Side-chain substitutions in a minibinder against the fluoride channel FluC

The target was the fluoride-specific ion channel FluC from Actinomycetes: MTTLLIALGGGLGAVLRYLVDGALRRRLVEWSTAVINTTGSFVLGVLAGLAAKNGVGGETLAIIGTGVCGGYTTFSTATVETLTLLRDKRYREGVVYGLTTLVASVVAVWGGYALGAL

The starting design was a 93-residue minibinder: GHKLKKAKKKFKKLKKKGSDDVDELFEVMAEAAVLAVEAAFADDDEEAEESVQLLEDTDAEIEANAPFSPETHAKALGVHASVIGKLIAEMNN

Structure prediction before any mutation:
Amino acid sequence: MTTLLIALGGGLGAVLRYLVDGALRRRLVEWSTAVINTTGSFVLGVLAGLAAKNGVGGETLAIIGTGVCGGYTTFSTATVETLTLLRDKRYREGVVYGLTTLVASVVAVWGGYALGAL
Amino acid sequence: GHKLKKAKKKFKKLKKKGSDDVDELFEVMAEAAVLAVEAAFADDDEEAEESVQLLEDTDAEIEANAPFSPETHAKALGVHASVIGKLIAEMNN
């Protein structure tokens, strides 16, 4: 049962990623992926913090955290987009994009965890 | 090149063994990412494309075989950080 719900959550997350990317891509291009990963990391952080304080159970963390956030976030895409910028010799843009995505996601996870653990 | 061929062989071994060795899959993914950065600075388009393909193939294998968790999230961030670190190092040379 839980495994099926995790898989369905992953599908929902992937659909949400596709829709959010579609809404953001025209204005943000590669930065839509950064927004997606940052928001997903924040939600994962909140769930982990809630789980640490018994605010949610392990099944909820698995379905929403593993399933939905997992399907929604895509760090491999962020890595590929960074490498594409490097191949186009846009080195400065690659550093800015890659580093901002990394830092924002880490801060989002830590901030979400702190919030959920209140 | 030589390092890429080794990484591809390692990936094939891990794929045949199945899902038990997710940590080693992340190691191959990180290596593929670093190789892609090196190839880009060497203007070796074919090597860069093959390295990115190995990265994508390894990521797909990880997603197929491992449940997402805080630990796997941290390892994925670690791979991304390796790319950024290598990029910064290459730009400073």
């Amino acid at each position: 049962m839980t495994t099926l719900l995790i898989a369905l959550g992953g599908g929902l997350g992937a659909v949400l990623r596709y829709l959010v990317d579609g809404a953001l891509r025209r204005r943000l291009v590669e930065w839509s992926t950064a927004v997606i990963n940052t928001t997903g990391s924040f939600v994962l952080g909140v769930l982990a913090g809630l789980a640490a304080k018994n605010g949610v159970g392990g099944e909820t963390l698995a379905i929403i955290g593993t399933g939905v956030c997992g399907g929604y976030t895509t760090f491999s895409t962020a890595t590929v987009e960074t490498l594409t910028l490097l191949r186009d010799k846009r080195y400065r843009e690659g550093v800015v994009y890659g580093l901002t995505t990394l830092v924002a996601s880490v801060v989002a996870v830590w901030g979400g965890y702190a919030l959920g653990a209140l | 090149g030589h390092k890429l061929k080794k990484a591809k062989k390692k990936f094939k071994k891990l794929k045949k063994k199945g899902s038990d060795d997710v940590d080693e899959l992340f190691e191959v993914m990180a290596e593929a990412a670093v190789l892609a950065v090196e190839a880009a600075f060497a203007d070796d388009d074919e090597e860069a494309e093959e390295s990115v393909q190995l990265l994508e193939d390894t990521d797909a294998e990880i997603e197929a075989n491992a449940p997402f968790s805080p630990e796997t999230h941290a390892k994925a961030l670690g791979v991304h950080a390796s790319v950024i670190g290598k990029l910064i190092a290459e730009m400073n040379n």

The site was a mostly helical surface of FluC, where hydrophobic residues such as Leu44, Phe75, Leu83 and Leu102 lay among the polar Ser41, Ser76 and Thr79. The binder met it with helices 2, 3 and 4 and their connecting loops. All structures and binding changes described here were computed, not measured, and reflect how a structure prediction model rated each variant's interface. Each variant was made from, and compared with, the best design so far, called the template.

The first variant changed aspartate 59 to glutamine in binder helix 3, where the aspartate lay against the target's Ser76 and hydrogen bonded to it. Predicted binding was about the same, and the template was kept. Gln59 still touched Ser76 but bonded to the target's Thr77 instead, apparently an even exchange.

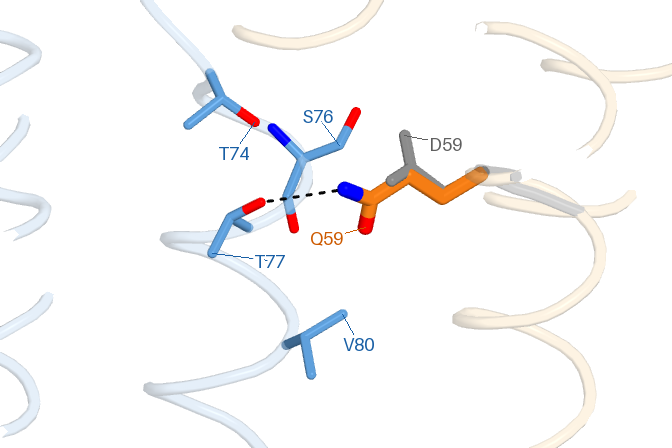
Aspartate 59 to glutamine near the target's Ser76 and Thr77, with the old binder overlaid on the new pose, the old side chain gray, the new one orange and target residues blue. Only one of the repeated predictions is pictured each time, with dashes for its possible hydrogen bonds; the text follows the consensus of the predictions, so the two can differ.

Valine 37 to leucine, in helix 2, was paired with methionine 91 to serine, in helix 4. The valine had touched the target's Leu86, and the methionine its Tyr91 and Val95. The pair was predicted to bind worse. The model could not place this variant reliably, and neither substitution could be blamed separately.

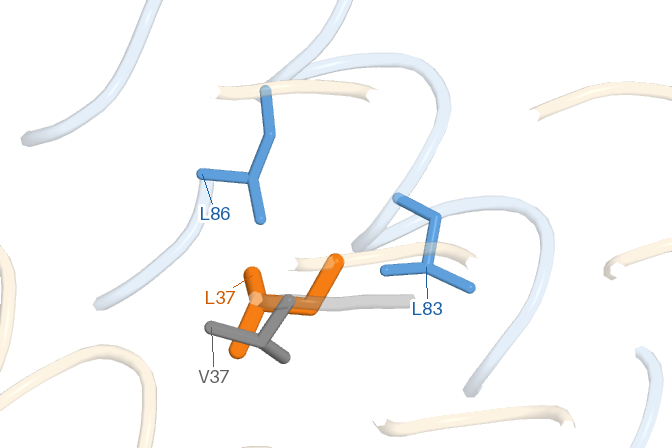
Valine 37 to leucine, beside the target's Leu83 and Leu86.

Asparagine 93 to arginine altered the binder's C-terminal residue, which had no consistent contact with FluC. The modelled interaction was essentially unchanged. Arginine found no lasting partner either, probably because it lay too far from the target.

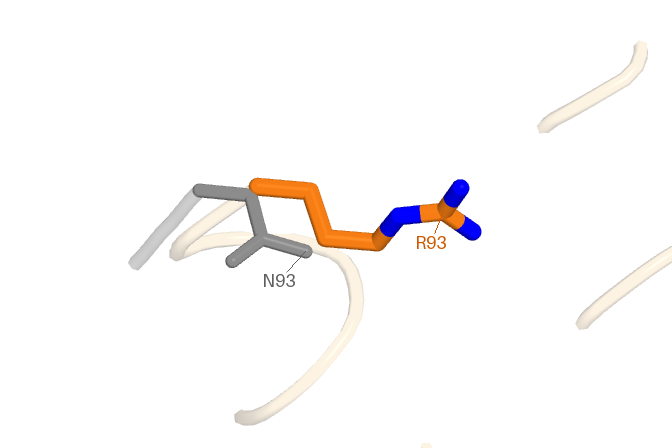
Asparagine 93 to arginine, with no target residue near enough to be drawn.

Histidine 80 to serine shortened a helix 4 side chain that rested on the target's Ala78 and Leu102 and hydrogen bonded to its Thr79 and the backbone of Gly98. By the model, this variant was less likely to bind. Its placement was uncertain, but serine was probably too short to replace a ring that supplied both packing and hydrogen bonds.

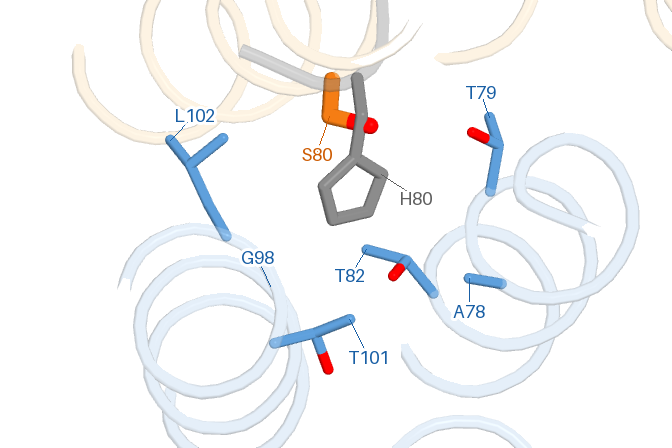
Histidine 80 to serine, among the target's Ala78, Thr79, Gly98 and Leu102.

Phenylalanine 68 to isoleucine fell in the loop before helix 4. The phenylalanine had contacted the target's Leu44, Thr66 and Gly70, with a backbone hydrogen bond to Thr66. Predicted binding stayed about level, and the substitution was not adopted. Another hydrophobic residue may have been tolerable here, although no dependable arrangement emerged to show how.

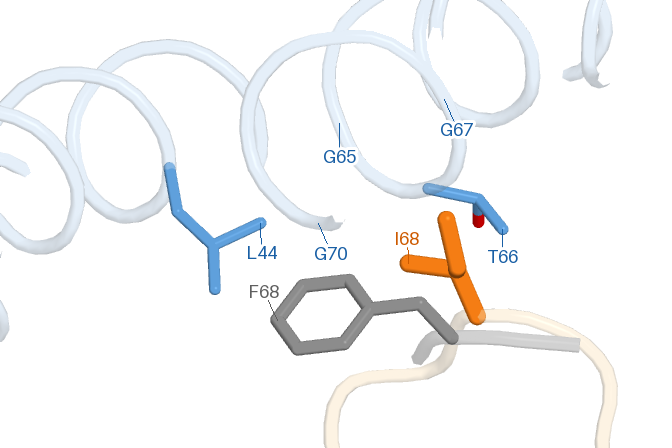
Phenylalanine 68 to isoleucine, overlaid on the earlier design's pose near the target's Leu44, Thr66 and Gly70.

In helix 3, leucine 55 to asparagine replaced a residue that only grazed the target's Ser76, Thr79, Val80 and Leu83. The substitution was expected to reduce affinity. With the resulting complex poorly defined, the contacts offered no explanation. Asparagine is a poor helix former, so an effect on the binder's own structure was plausible.

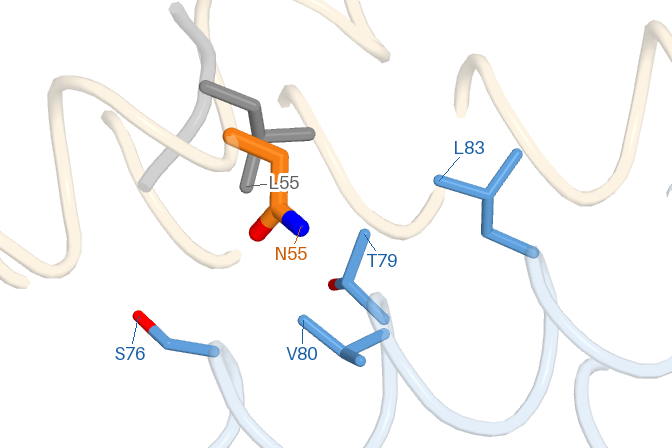
Leucine 55 to asparagine, facing the target's Ser76, Thr79, Val80 and Leu83.

Alanine 48 to phenylalanine enlarged a helix 3 residue that made no regular contact with the target. The variant was predicted to bind far better and became the template. Phe48 lay against the target's Leu83 and Arg87, suggesting that the ring spanned a gap that a methyl group could not. Elsewhere, binder Met29, Pro70 and His73 gained contacts with the target's Ser76, Leu44 and Val109, respectively.

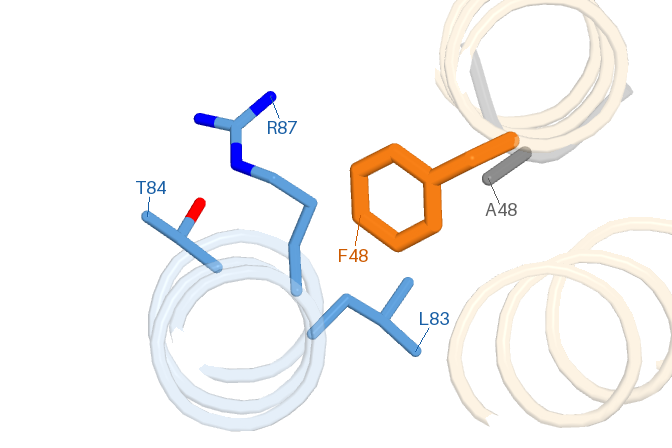
Alanine 48 to phenylalanine, near the target's Leu83, Thr84 and Arg87.

Alanine 76 to tyrosine was made in helix 4, where the alanine already touched the target's Phe75. The modelled interaction became much stronger, and Tyr76 joined Phe48 in the template. The partner was still Phe75, but an aromatic ring presumably covered more of it. Binder His73 also gained packing against the target's Ser41, and binder Leu77 against its Ser105.

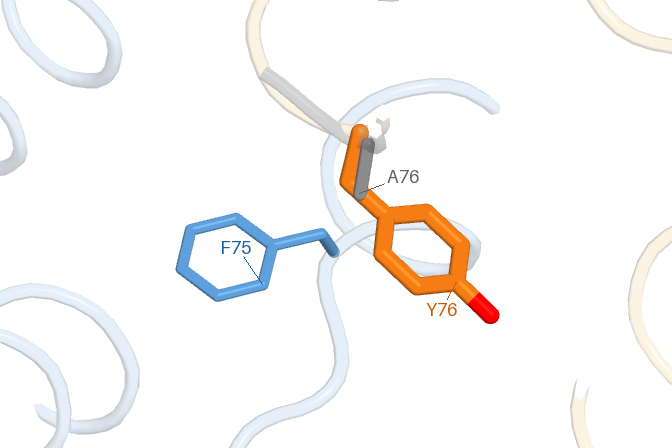
Alanine 76 to tyrosine, beside the target's Phe75.

Leucine 55 to glutamine returned to the helix 3 residue that skimmed the target's Ser76, Thr79, Val80 and Leu83. Expected affinity hardly moved, so leucine stayed. Gln55 brushed the same residues except Leu83, which also lost its contact with binder Val83. Glutamine is longer than asparagine and better suited to helices, which may explain their different outcomes, though the templates also differed.

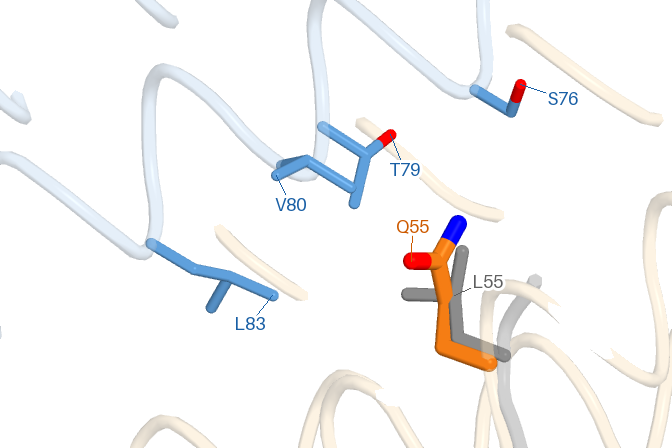
Leucine 55 to glutamine, facing the target's Ser76, Thr79, Val80 and Leu83.

Phenylalanine 48 to asparagine was combined with tyrosine 76 to tryptophan. The phenylalanine had covered the target's Leu83 and Arg87, and the tyrosine its Phe75. Together they were predicted to destabilize the complex greatly. Asn48 scarcely reached Arg87, Trp76 touched the target's Phe75 and Ser76, and binder Met29, Leu77 and Val83 each lost a contact. Removing the ring at position 48 was a likely cost, but tryptophan may have contributed.

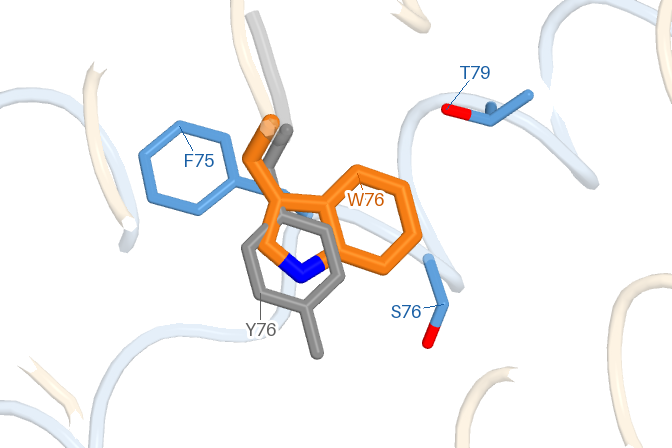
Tyrosine 76 to tryptophan, near the target's Phe75, Ser76 and Thr79.

The next variant carried alanine 36 to lysine in helix 2 and glutamate 49 to asparagine in helix 3. The alanine had sat against the target's Leu83, while the glutamate formed a salt bridge with its Arg87. This variant was far less likely to bind, by the model. Lys36 still met Leu83, Asn49 made only a hydrogen bond to Arg87, and amid other shifts binder Val37 and Ala40 left the target's Leu86. Crowding a charge against leucine, losing the salt bridge, or both could have been responsible.

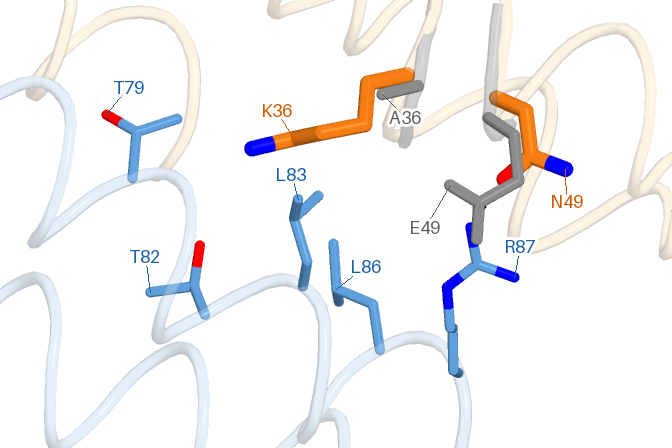
Alanine 36 to lysine and glutamate 49 to asparagine, with the target's Leu83, Leu86 and Arg87.

Histidine 73 to methionine replaced a helix 4 residue that hydrogen bonded to the target's Ser41 and touched its Leu44, Phe75 and Val109. The variant was predicted to bind about equally well, and histidine was retained. Met73 nestled among the target's Ser41, Phe75, Ser105 and Val109, and binder Phe68 reached Phe75. The new packing may have offset the missing hydrogen bond.

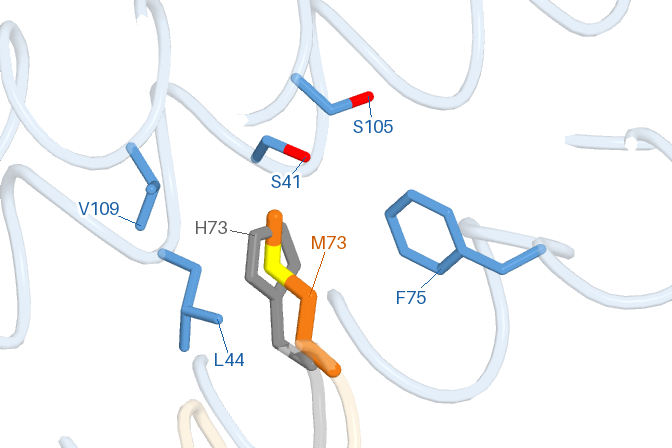
Histidine 73 to methionine, among the target's Ser41, Leu44, Phe75, Ser105 and Val109.

Phenylalanine 48 to tryptophan and histidine 73 to isoleucine were then made together. The old residues had faced separate target patches, Leu83 and Arg87 for the former and Ser41, Leu44, Phe75 and Val109 for the latter. The modelled interaction weakened. Trp48 added the target's Thr84, while Ile73 added its Ser105 and Val106 but lost Leu44 and the hydrogen bond to Ser41. The bulkier ring or the branched isoleucine may have fitted poorly despite touching more neighbours.

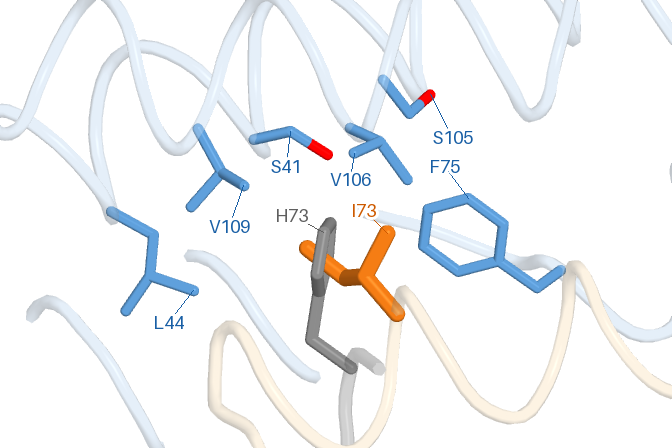
Histidine 73 to isoleucine, among the target's Ser41, Phe75, Ser105, Val106 and Val109.

Leucine 55 to alanine accompanied isoleucine 84 to leucine. The leucine had made only glancing contacts, whereas the isoleucine, in helix 4, rested on the target's Gly98, Leu99 and Leu102. The combination was expected to reduce affinity. Ala55 had no persistent contact, Leu84 missed Leu99, and binder Val83 parted from the target's Leu83. Looser packing at either position could account for the result.

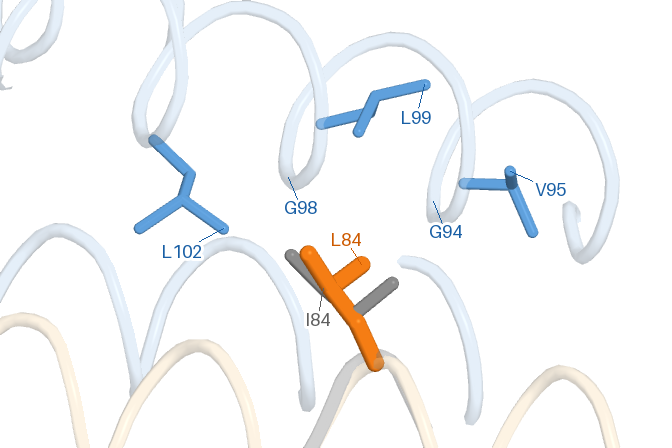
Isoleucine 84 to leucine, near the target's Gly98, Leu99 and Leu102.

Phenylalanine 68 to glycine removed a loop side chain that, in this template, lay on the target's Leu44, Cys69 and Gly70. The variant was predicted to bind far worse. Gly68 kept only the backbone hydrogen bond to the target's Thr66, and binder Pro70, His73 and Leu77 also lost contacts. The missing side chain and a more flexible loop probably loosened the start of helix 4.

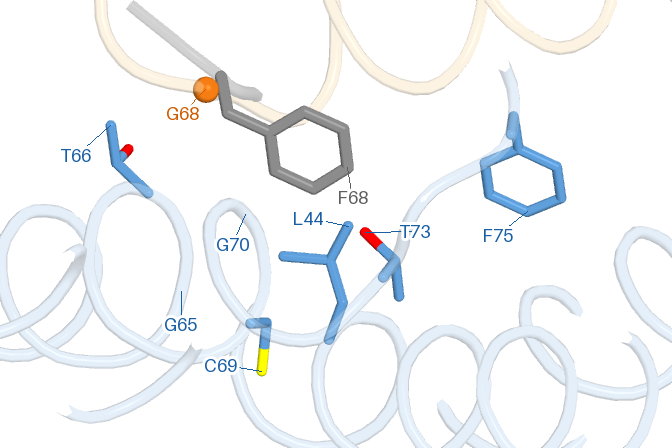
Phenylalanine 68 to glycine, near the target's Leu44, Thr66, Cys69 and Gly70.

Phenylalanine 68 to tyrosine added a hydroxyl to the same ring over the target's Leu44, Cys69 and Gly70. The modelled interaction became much weaker. Tyr68 preserved the old contacts and added a hydrogen bond to the target's Thr73, so the contacts did not explain the loss. Stripping water from the hydroxyl may have cost more than that bond returned.

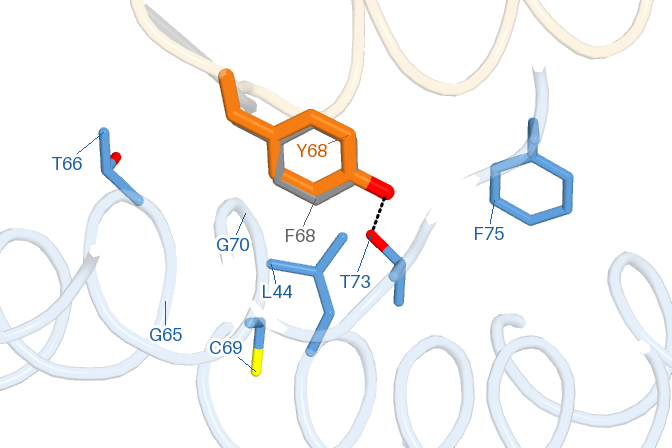
Phenylalanine 68 to tyrosine, near the target's Leu44, Cys69, Gly70 and Thr73.

Glutamate 56 to glutamine neutralized a helix 3 residue that just reached the target's Val80. Predicted affinity was much the same, and the template stood. Gln56 made fuller contact with Val80, but neither that contact nor the charge seemed to matter much.

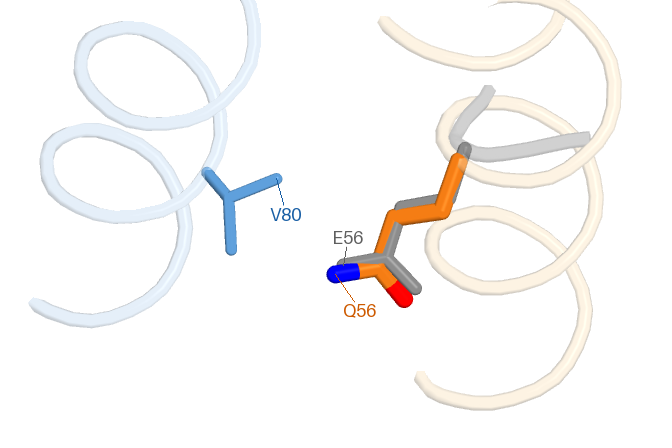
Glutamate 56 to glutamine, beside the target's Val80.

Proline 70 to leucine and leucine 87 to alanine lay toward opposite ends of helix 4. The proline had touched the target's Leu44, and the leucine its Leu86, Tyr91, Gly94 and Val95. The pair was predicted to stabilize the complex, and both entered the template. Binder Leu70 extended from Leu44 to the target's Ala48 and Tyr113, while binder Ala87 kept only Leu86. Binder Ala40 gained the target's Arg87, and binder Ile88 took over from Met91 against Val95. The wider hydrophobic reach of Leu70 was a plausible cause, but neither substitution was tested alone.

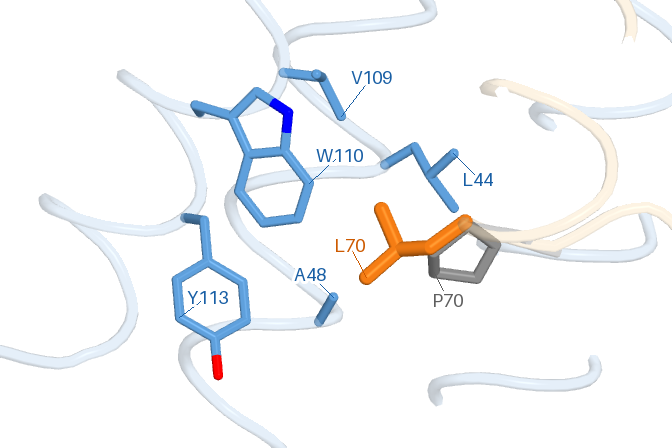
Proline 70 to leucine, near the target's Leu44, Ala48 and Tyr113.

Histidine 73 to methionine was combined with tyrosine 76 to tryptophan. Both old residues had touched the target's Phe75, and the histidine also hydrogen bonded to its Ser41. The variant was predicted to bind worse and was set aside. Met73 lacked that bond, Trp76 spread onto the target's Ser76, and binder Met29, Leu70 and Leu77 each lost a contact. Since Met73 alone had been neutral in the previous template, the larger ring was the likelier cause.

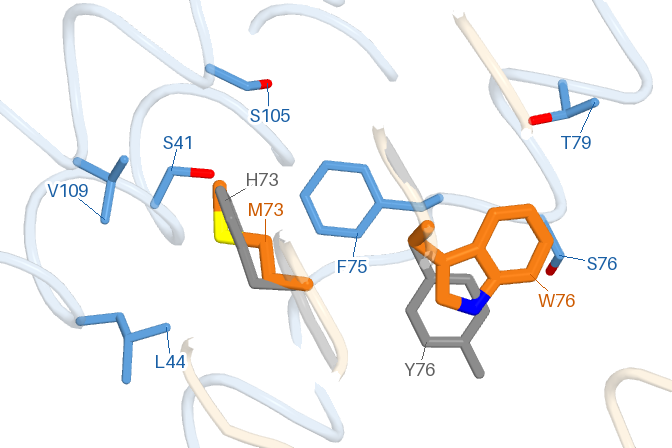
Histidine 73 to methionine and tyrosine 76 to tryptophan, with the target's Ser41, Phe75 and Ser76.

The best design carried alanine 48 to phenylalanine, proline 70 to leucine, alanine 76 to tyrosine and leucine 87 to alanine. It had a confidently modelled interface and was predicted to bind far better than the start. Its sequence was: GHKLKKAKKKFKKLKKKGSDDVDELFEVMAEAAVLAVEAAFADDDEEFEESVQLLEDTDAEIEANAPFSLETHAKYLGVHASVIGKAIAEMNN

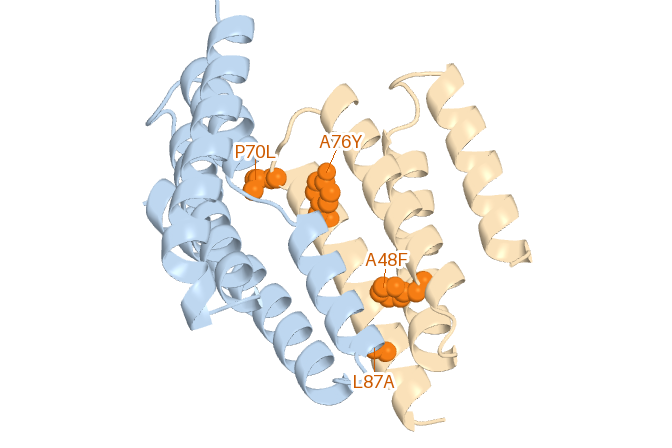
The whole final complex, with the target pale blue, the binder pale orange and the side chains that differ from the start as orange spheres.

Against this face of FluC, the predictions favored well-sized aromatic residues above all: binder Phe48 on the target's Leu83 and Arg87, binder Tyr76 on its Phe75, and binder Phe68 on its Leu44, Cys69 and Gly70. They also favored keeping binder His80, with its hydrogen bonds to the target's Thr79 and Gly98 backbone. Support for the binder's hydrophobic Leu70 with a small Ala87, and for keeping a small Ala36 and an acidic Glu49, came only from paired substitutions. Binder positions 55, 56 and 59 tolerated glutamine, and position 73 methionine.

The predictions disfavored glycine or tyrosine at binder position 68, serine at 80 and asparagine at 55. Every variant with tryptophan at 48 or 76 also fared worse, though each carried a second substitution. In the model, hydrophobic packing of the appropriate size and shape appeared to count for more than extra bulk or an additional hydrogen bond.